# A nanobody against a Bacteroidota carrier domain

The starting design is a 118-residue nanobody (VHH) that sits against a largely helical face of a carrier domain-containing protein from Bacteroidota.

Target sequence: MNENKFIEDFATIFDDTEASELTMDTQFKNLEEWSSLAALGLLAVMEEEYDAELSSKDIEKSETIQDIYNIIKG

Starting design: QLQLVESGGGLVQAGGSLRLSCTASGSTYAMGWFRQGPGKEREFVASILWRSGSTYYADSVKGRFTISRDNAKNTLYLQMNSLKSEDTAVYYCAAFEREGGFPTVDHWGKGTRVTVSS

Folding the sequences together gives this model.
């Protein structure tokens, strides 16, 4: 799993936020575009790209993109 | 053309329960419920990824509402328990398609009215 690719995949859940604006330390819930629909998008991207079943509780506990990455990687 | 047909709305007393159904005419990526109360904007309630069954809920309904689906019937359910007057709204079934990584609502049902009396 590649961190640059992970950032790019993460960014696809947004319309206006680009991968260049994100890092592994980004607090994604503070992004202007973060919403319940973005959360659904995150679940979907992780399932489709990484075959990972991220839960809504996993999202609630996470603060940074690194936190999501650590959950996916295992 | 994907068709969504809601049912199950009605009048219920506060503290009561109601179960909404939505039958889809075909397959979809994800489905969910939105609601619009009197004088308010339409708001997200709950969603489910169709294949995996993974769910997400708005904070205002967590612990009270349960979204589920029946793959064989292409039917979405919303079990609403411990209803409050602020849950009064028209509830819309929604079908999501994926555009890039972001789910967008491409299809809406006509809505089913839920009234919670005190």

All structures and effects on binding described here come from computation, not from experiment. Residues are numbered sequentially along each chain, without an antibody numbering scheme.

The center of the interface is nonpolar. Binder residues Tyr29, Ser47, Leu49, Phe96, Phe102 and Pro103 cover a patch built around the target's Leu37, Leu40, Gly41, Leu43 and Ala44, while binder Phe44 and Tyr56 rest on target Ser36. Polar contacts lie around this center. Binder Ser52 hydrogen-bonds to target Glu47, and binder Arg98 and Lys62 form salt bridges with target Glu48 and Glu60, respectively.

Each variant is made from, and compared with, the best design so far, called the parent sequence.

## The Leu40 helix and its acidic end

The first variant changes binder arginine 98 to asparagine, in the third binding loop (CDR3). The arginine lies against target Glu48 and pairs with its charge. The change is predicted to be deleterious. No reliable bound structure emerges, so the cause is uncertain, but a short polar amide may replace neither the charge nor the nonpolar stem of arginine.

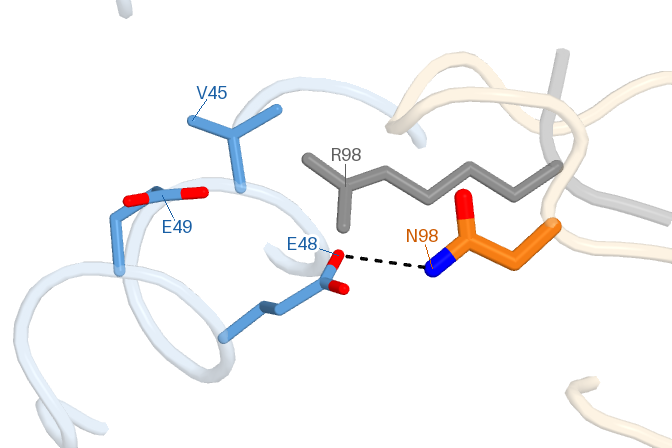
Binder arginine 98 (gray) to asparagine (orange), with target Val45, Glu48 and Glu49 in blue. In every panel, a dashed line is a polar contact in that particular model; the text follows the consensus of the predictions, so the two can differ.

Binder serine 47 to leucine enlarges a residue that sits just before CDR2 and touches target Leu40. This variant scores below the parent sequence, and its placement on the target is unclear. Leucine is a natural partner for another leucine, but there may be room here only for a small side chain.

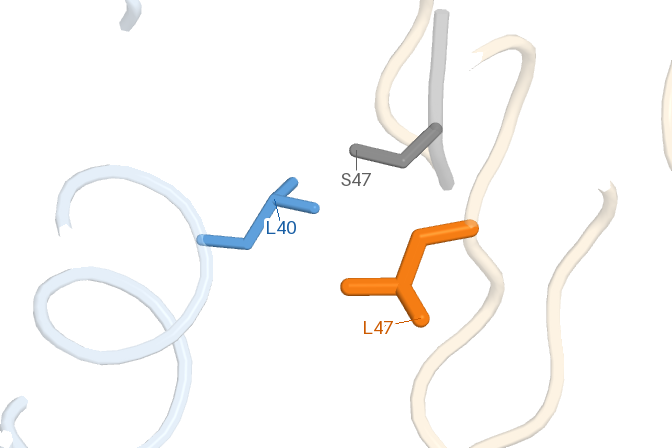
Binder serine 47 to leucine, beside target Leu40.

At the base of CDR3, binder phenylalanine 96 to tyrosine adds a hydroxyl to a ring that lies on target Leu37 and Leu40. The addition is predicted to be damaging. The complex cannot be modelled with confidence, though a plausible cost is burying a polar group among leucines that offer it no hydrogen-bond partner.

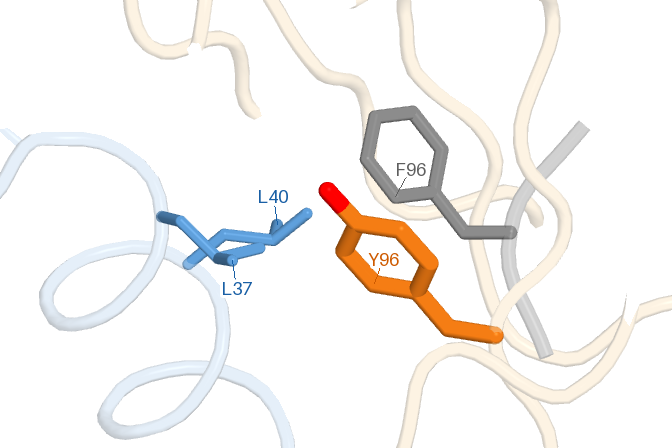
Binder phenylalanine 96 to tyrosine, with target Leu37 and Leu40.

Binder arginine 98 to serine puts a small hydroxyl side chain in place of the salt-bridge partner of target Glu48. It scores below the parent sequence, with no dependable structure to inspect. Like asparagine, serine is short and polar, and it may simply offer this part of the helix too little surface.

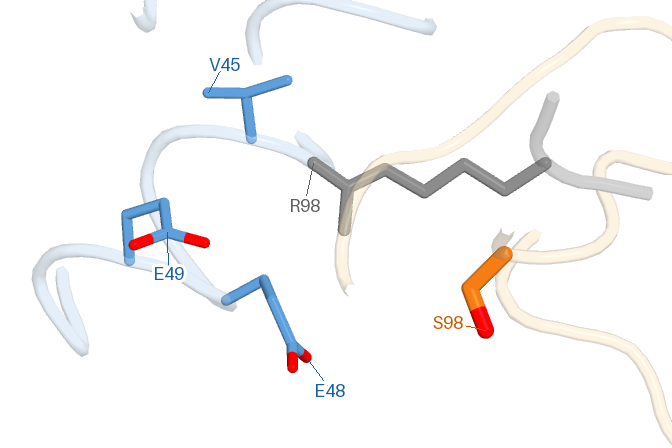
Binder arginine 98 to serine, near target Val45, Glu48 and Glu49.

In CDR2, binder leucine 49 to asparagine alters a side chain nestled among target Leu40, Leu43 and Ala44. This is predicted to be deleterious, and the binding geometry is unresolved. The two residues are similar in size and shape, which suggests that polarity is the problem.

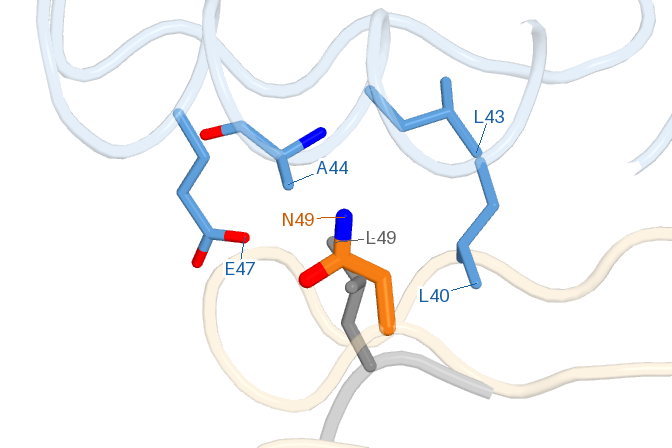
Binder leucine 49 to asparagine, laid onto the parent's pose, with target Leu40, Leu43, Ala44 and Glu47.

Binder phenylalanine 96 to tryptophan enlarges the ring that contacts target Leu37 and Leu40. The variant scores below the parent sequence and yields no trustworthy contacts. Since tyrosine and tryptophan both add bulk and a polar group, the site may prefer a compact, purely hydrocarbon ring.

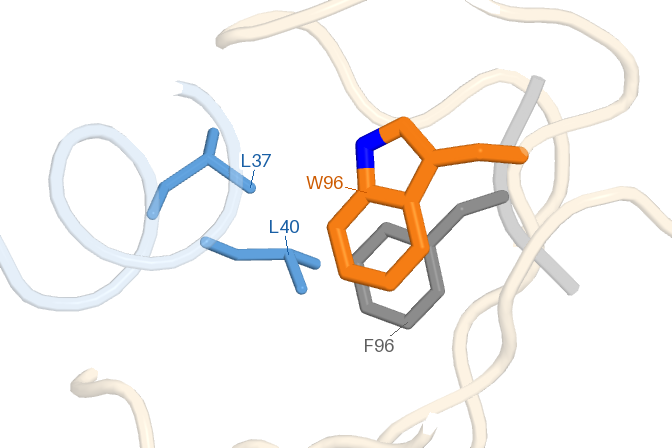
Binder phenylalanine 96 to tryptophan, with target Leu37 and Leu40.

Binder serine 52 to proline changes the CDR2 residue that hydrogen-bonds to target Glu47. Proline is predicted to be damaging here. Without a convincing model of the complex, only general chemistry applies: proline has no hydrogen-bond donor, and its ring may distort the loop.

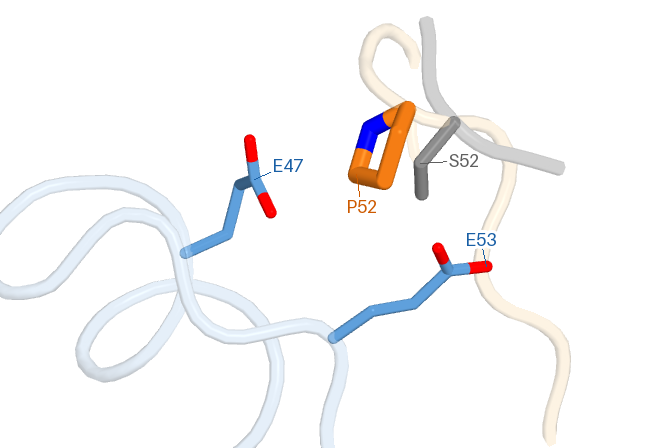
Binder serine 52 to proline, near target Glu47 and Glu53.

Binder serine 52 to glutamine exchanges the same partner of target Glu47 for a longer polar residue. This variant also scores below the parent sequence, and how it docks is uncertain. Glutamine can donate hydrogen bonds, but its amide may reach beyond the position that serine's hydroxyl occupies.

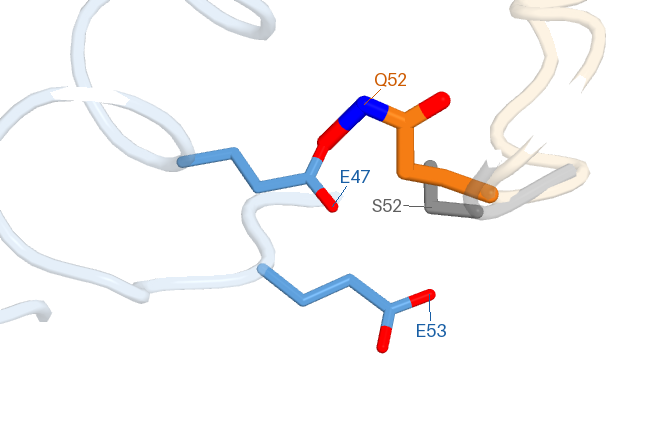
Binder serine 52 to glutamine, near target Glu47 and Glu53.

In CDR3, binder proline 103 to isoleucine replaces a residue resting on target Leu40 and Gly41. The change is predicted to be strongly beneficial, and the variant becomes the parent sequence. Ile103 keeps both contacts and adds target Leu37. Glycine leaves a hollow on a helix surface, which a branched nonpolar side chain probably fills more fully.

Other contacts shift too, and may contribute. Binder Phe102 leaves target Leu37 and meets target Phe14, binder Arg98 reaches target Ala44, and binder Ser54 gains a hydrogen bond to target Glu47.

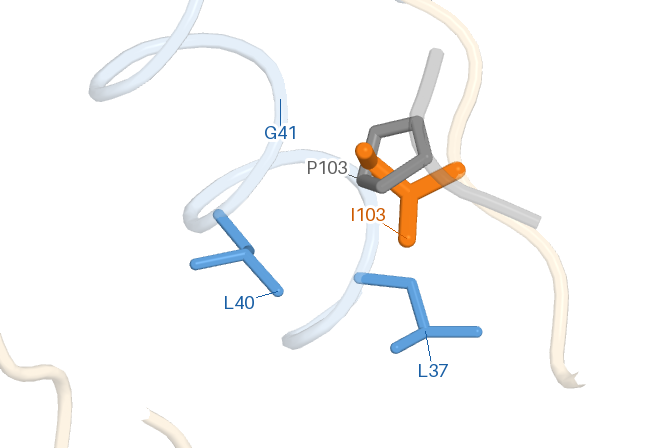
Binder proline 103 to isoleucine, with target Leu37, Leu40 and Gly41.

## The target surface around Ser56 and Ala44

Binder threonine 55 to serine removes a methyl group from a residue that makes a backbone hydrogen bond with target Ser56. This is predicted to be advantageous, and Ser55 joins Ile103 in the parent sequence. The serine only grazes target Leu43 and Ser56. Meanwhile, binder Ile103 loses its contact with target Leu37, and binder Asp59 comes near the like-charged target Glu60, as it does in the starting design. These contacts do not explain the gain.

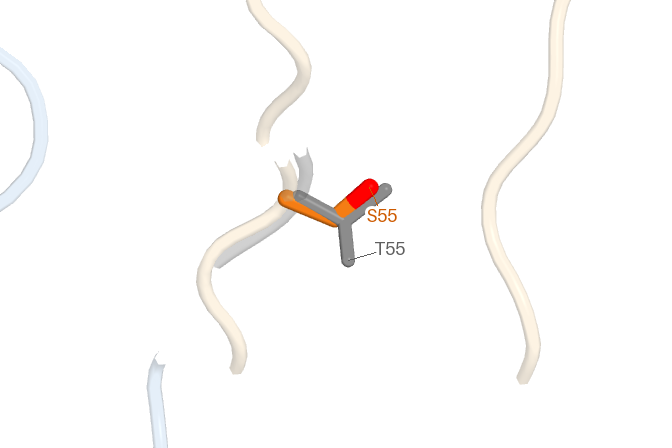
Binder threonine 55 to serine, with no target residue close enough to be drawn.

Binder leucine 49 to aspartate introduces a charge where leucine meets target Leu40, Leu43 and Ala44. The variant scores below the parent sequence. Asp49 makes no lasting contact with the target, binder Tyr29 loses target Ala44, and binder Ser52 and Ser54 both lose their hydrogen bonds to target Glu47. A carboxylate probably suits this nonpolar patch poorly, and repulsion from Glu47 may help displace the loop.

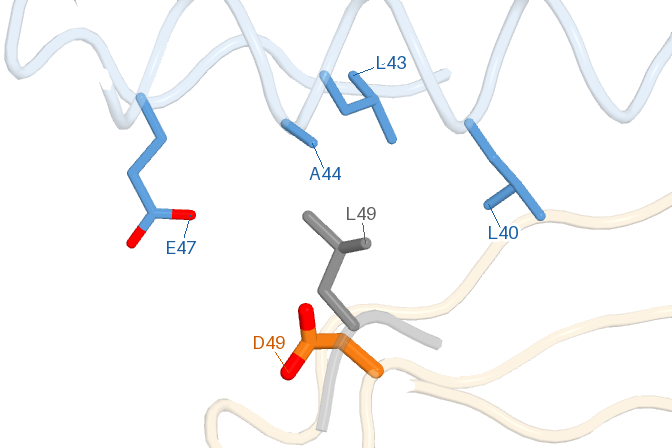
Binder leucine 49 to aspartate, with target Leu40, Leu43, Ala44 and Glu47.

Binder arginine 98 to leucine replaces a side chain that now touches target Ala44 as well as pairing with target Glu48. The change is predicted to be beneficial and is carried forward with Ser55 and Ile103. Leu98 itself only brushes Ala44. Elsewhere, binder Phe44 and Ile103 gain contact with target Leu37, and binder Gly101 gains a backbone hydrogen bond to target Thr12, while binder Tyr57 loses one to target Ser56.

The salt bridge therefore appears dispensable in this background, where leucine may let CDR3 settle more favorably. The asparagine and serine variants come from a different parent sequence, so they do not establish that nonpolar character alone makes the difference.

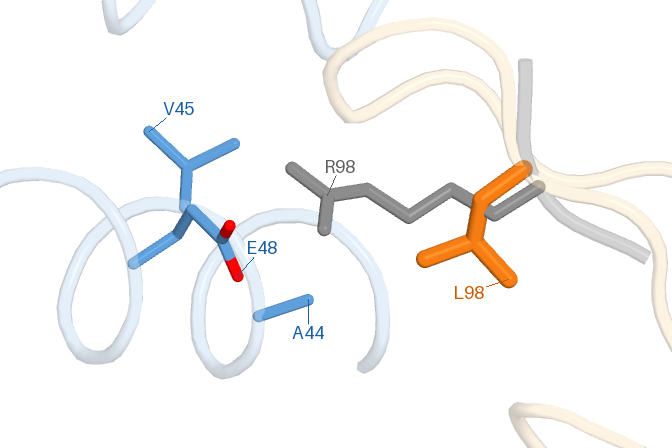
Binder arginine 98 to leucine, near target Ala44, Val45 and Glu48.

## The target's Phe14 loop and the surroundings of Glu47

Binder phenylalanine 102 to proline alters a residue with two roles in the parent sequence. It lies against target Ile13, Phe14 and Asp15, and its backbone hydrogen-bonds to that of target Thr12. This variant is predicted to be severely damaging. Pro102 retains only the Phe14 and Asp15 contacts, binder Gly101 loses its bonds to Thr12, and binder Phe44 loses target Leu37. Proline has neither an aromatic ring nor a backbone NH, so it probably undermines both roles.

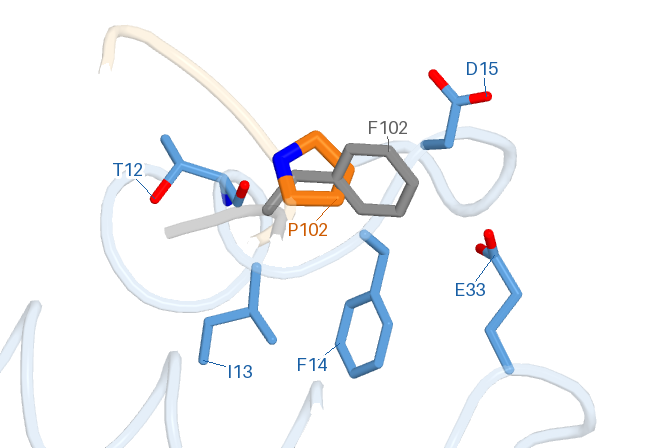
Binder phenylalanine 102 to proline, with target Thr12, Ile13, Phe14, Asp15 and Glu33.

Binder serine 52 to asparagine puts a short amide in place of the hydroxyl bonded to target Glu47. It scores below the parent sequence. Asn52 makes only glancing contact with target Glu47 and Glu53, and the hydrogen bond is gone. Together with the proline and glutamine variants, this suggests that the site needs a small, precisely placed donor.

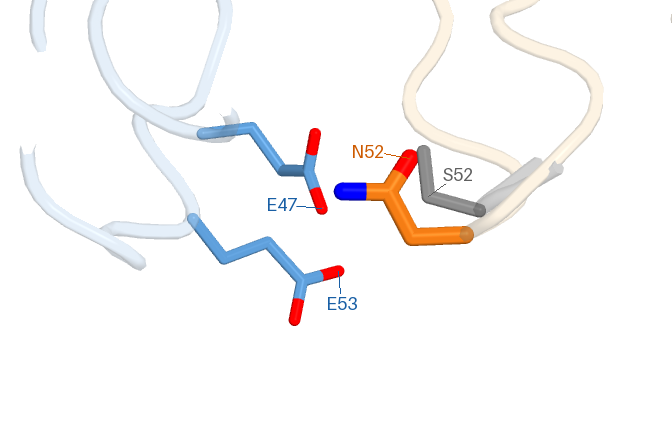
Binder serine 52 to asparagine, near target Glu47 and Glu53.

Binder phenylalanine 102 to histidine swaps the ring lying on target Ile13, Phe14 and Asp15 for a smaller, polar one. The swap is predicted to be strongly deleterious. His102 keeps the backbone bond to target Thr12 and still touches Asp15. It even adds hydrogen bonds to Asp15 and the Ile13 backbone, while binder Leu98 settles against target Ala44. However, the packing against Ile13 and Phe14 disappears. New hydrogen bonds, which must compete with water, apparently do not make up for that nonpolar contact.

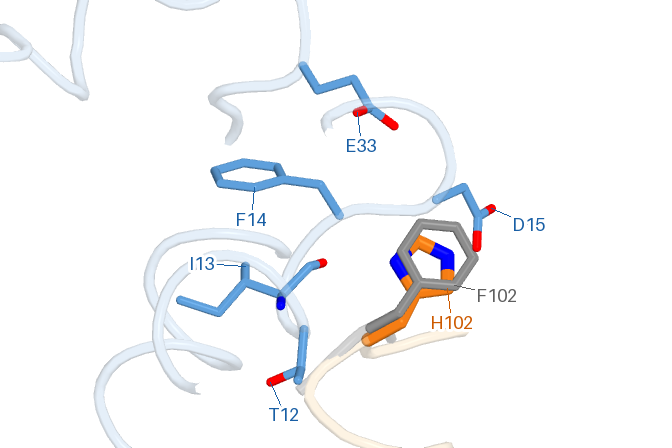
Binder phenylalanine 102 to histidine, with target Thr12, Ile13, Phe14, Asp15 and Glu33.

Binder leucine 49 to lysine places a long, positively charged side chain at the contact with target Leu40, Leu43 and Ala44. The variant scores far below the parent sequence, and no credible bound arrangement is found. Although target Glu47 is nearby, burying the charge probably costs more than a salt bridge could return. Neutral polar, negative and positive replacements all score below leucine here.

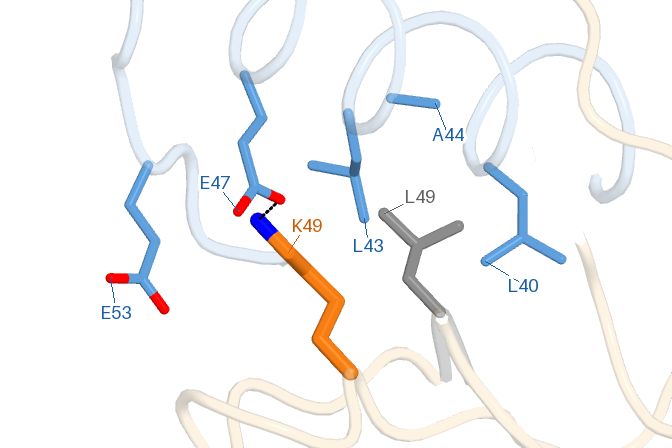
Binder leucine 49 to lysine, with target Leu40, Leu43, Ala44, Glu47 and Glu53.

## The interface as a whole

The best design in the series carries three changes: threonine 55 to serine, arginine 98 to leucine and proline 103 to isoleucine. It scores far above the starting design, and its interface is predicted with confidence.

Final design: QLQLVESGGGLVQAGGSLRLSCTASGSTYAMGWFRQGPGKEREFVASILWRSGSSYYADSVKGRFTISRDNAKNTLYLQMNSLKSEDTAVYYCAAFELEGGFITVDHWGKGTRVTVSS

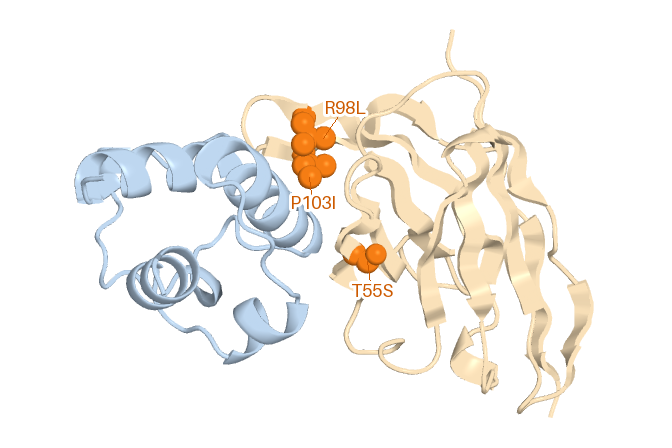
The final complex, with the target in pale blue, the binder in pale orange and the side chains that differ from the start as orange spheres.

The predictions favor a binder that covers the target's Leu40 helix with well-fitted nonpolar side chains: leucine at 49, phenylalanine at 96 and isoleucine at 103, with a small serine at 47. They also favor phenylalanine at 102, where the ring meets target Ile13 and Phe14 while the backbone of binder residues 101 and 102 bonds to target Thr12.

At the rim, the preferred residue at binder position 52 is serine, which joins Ser54 in hydrogen bonding to target Glu47. Serine at 55 and leucine at 98 are favored despite little direct contact. Binder Tyr29, Phe44, Tyr56 and Lys62 also touch the target in the final model, although no variant tests them.

The predictions disfavor polar or charged side chains at binder position 49, extra bulk at 47 or 96, proline or amides at 52, short polar residues at 98, and proline or histidine at 102.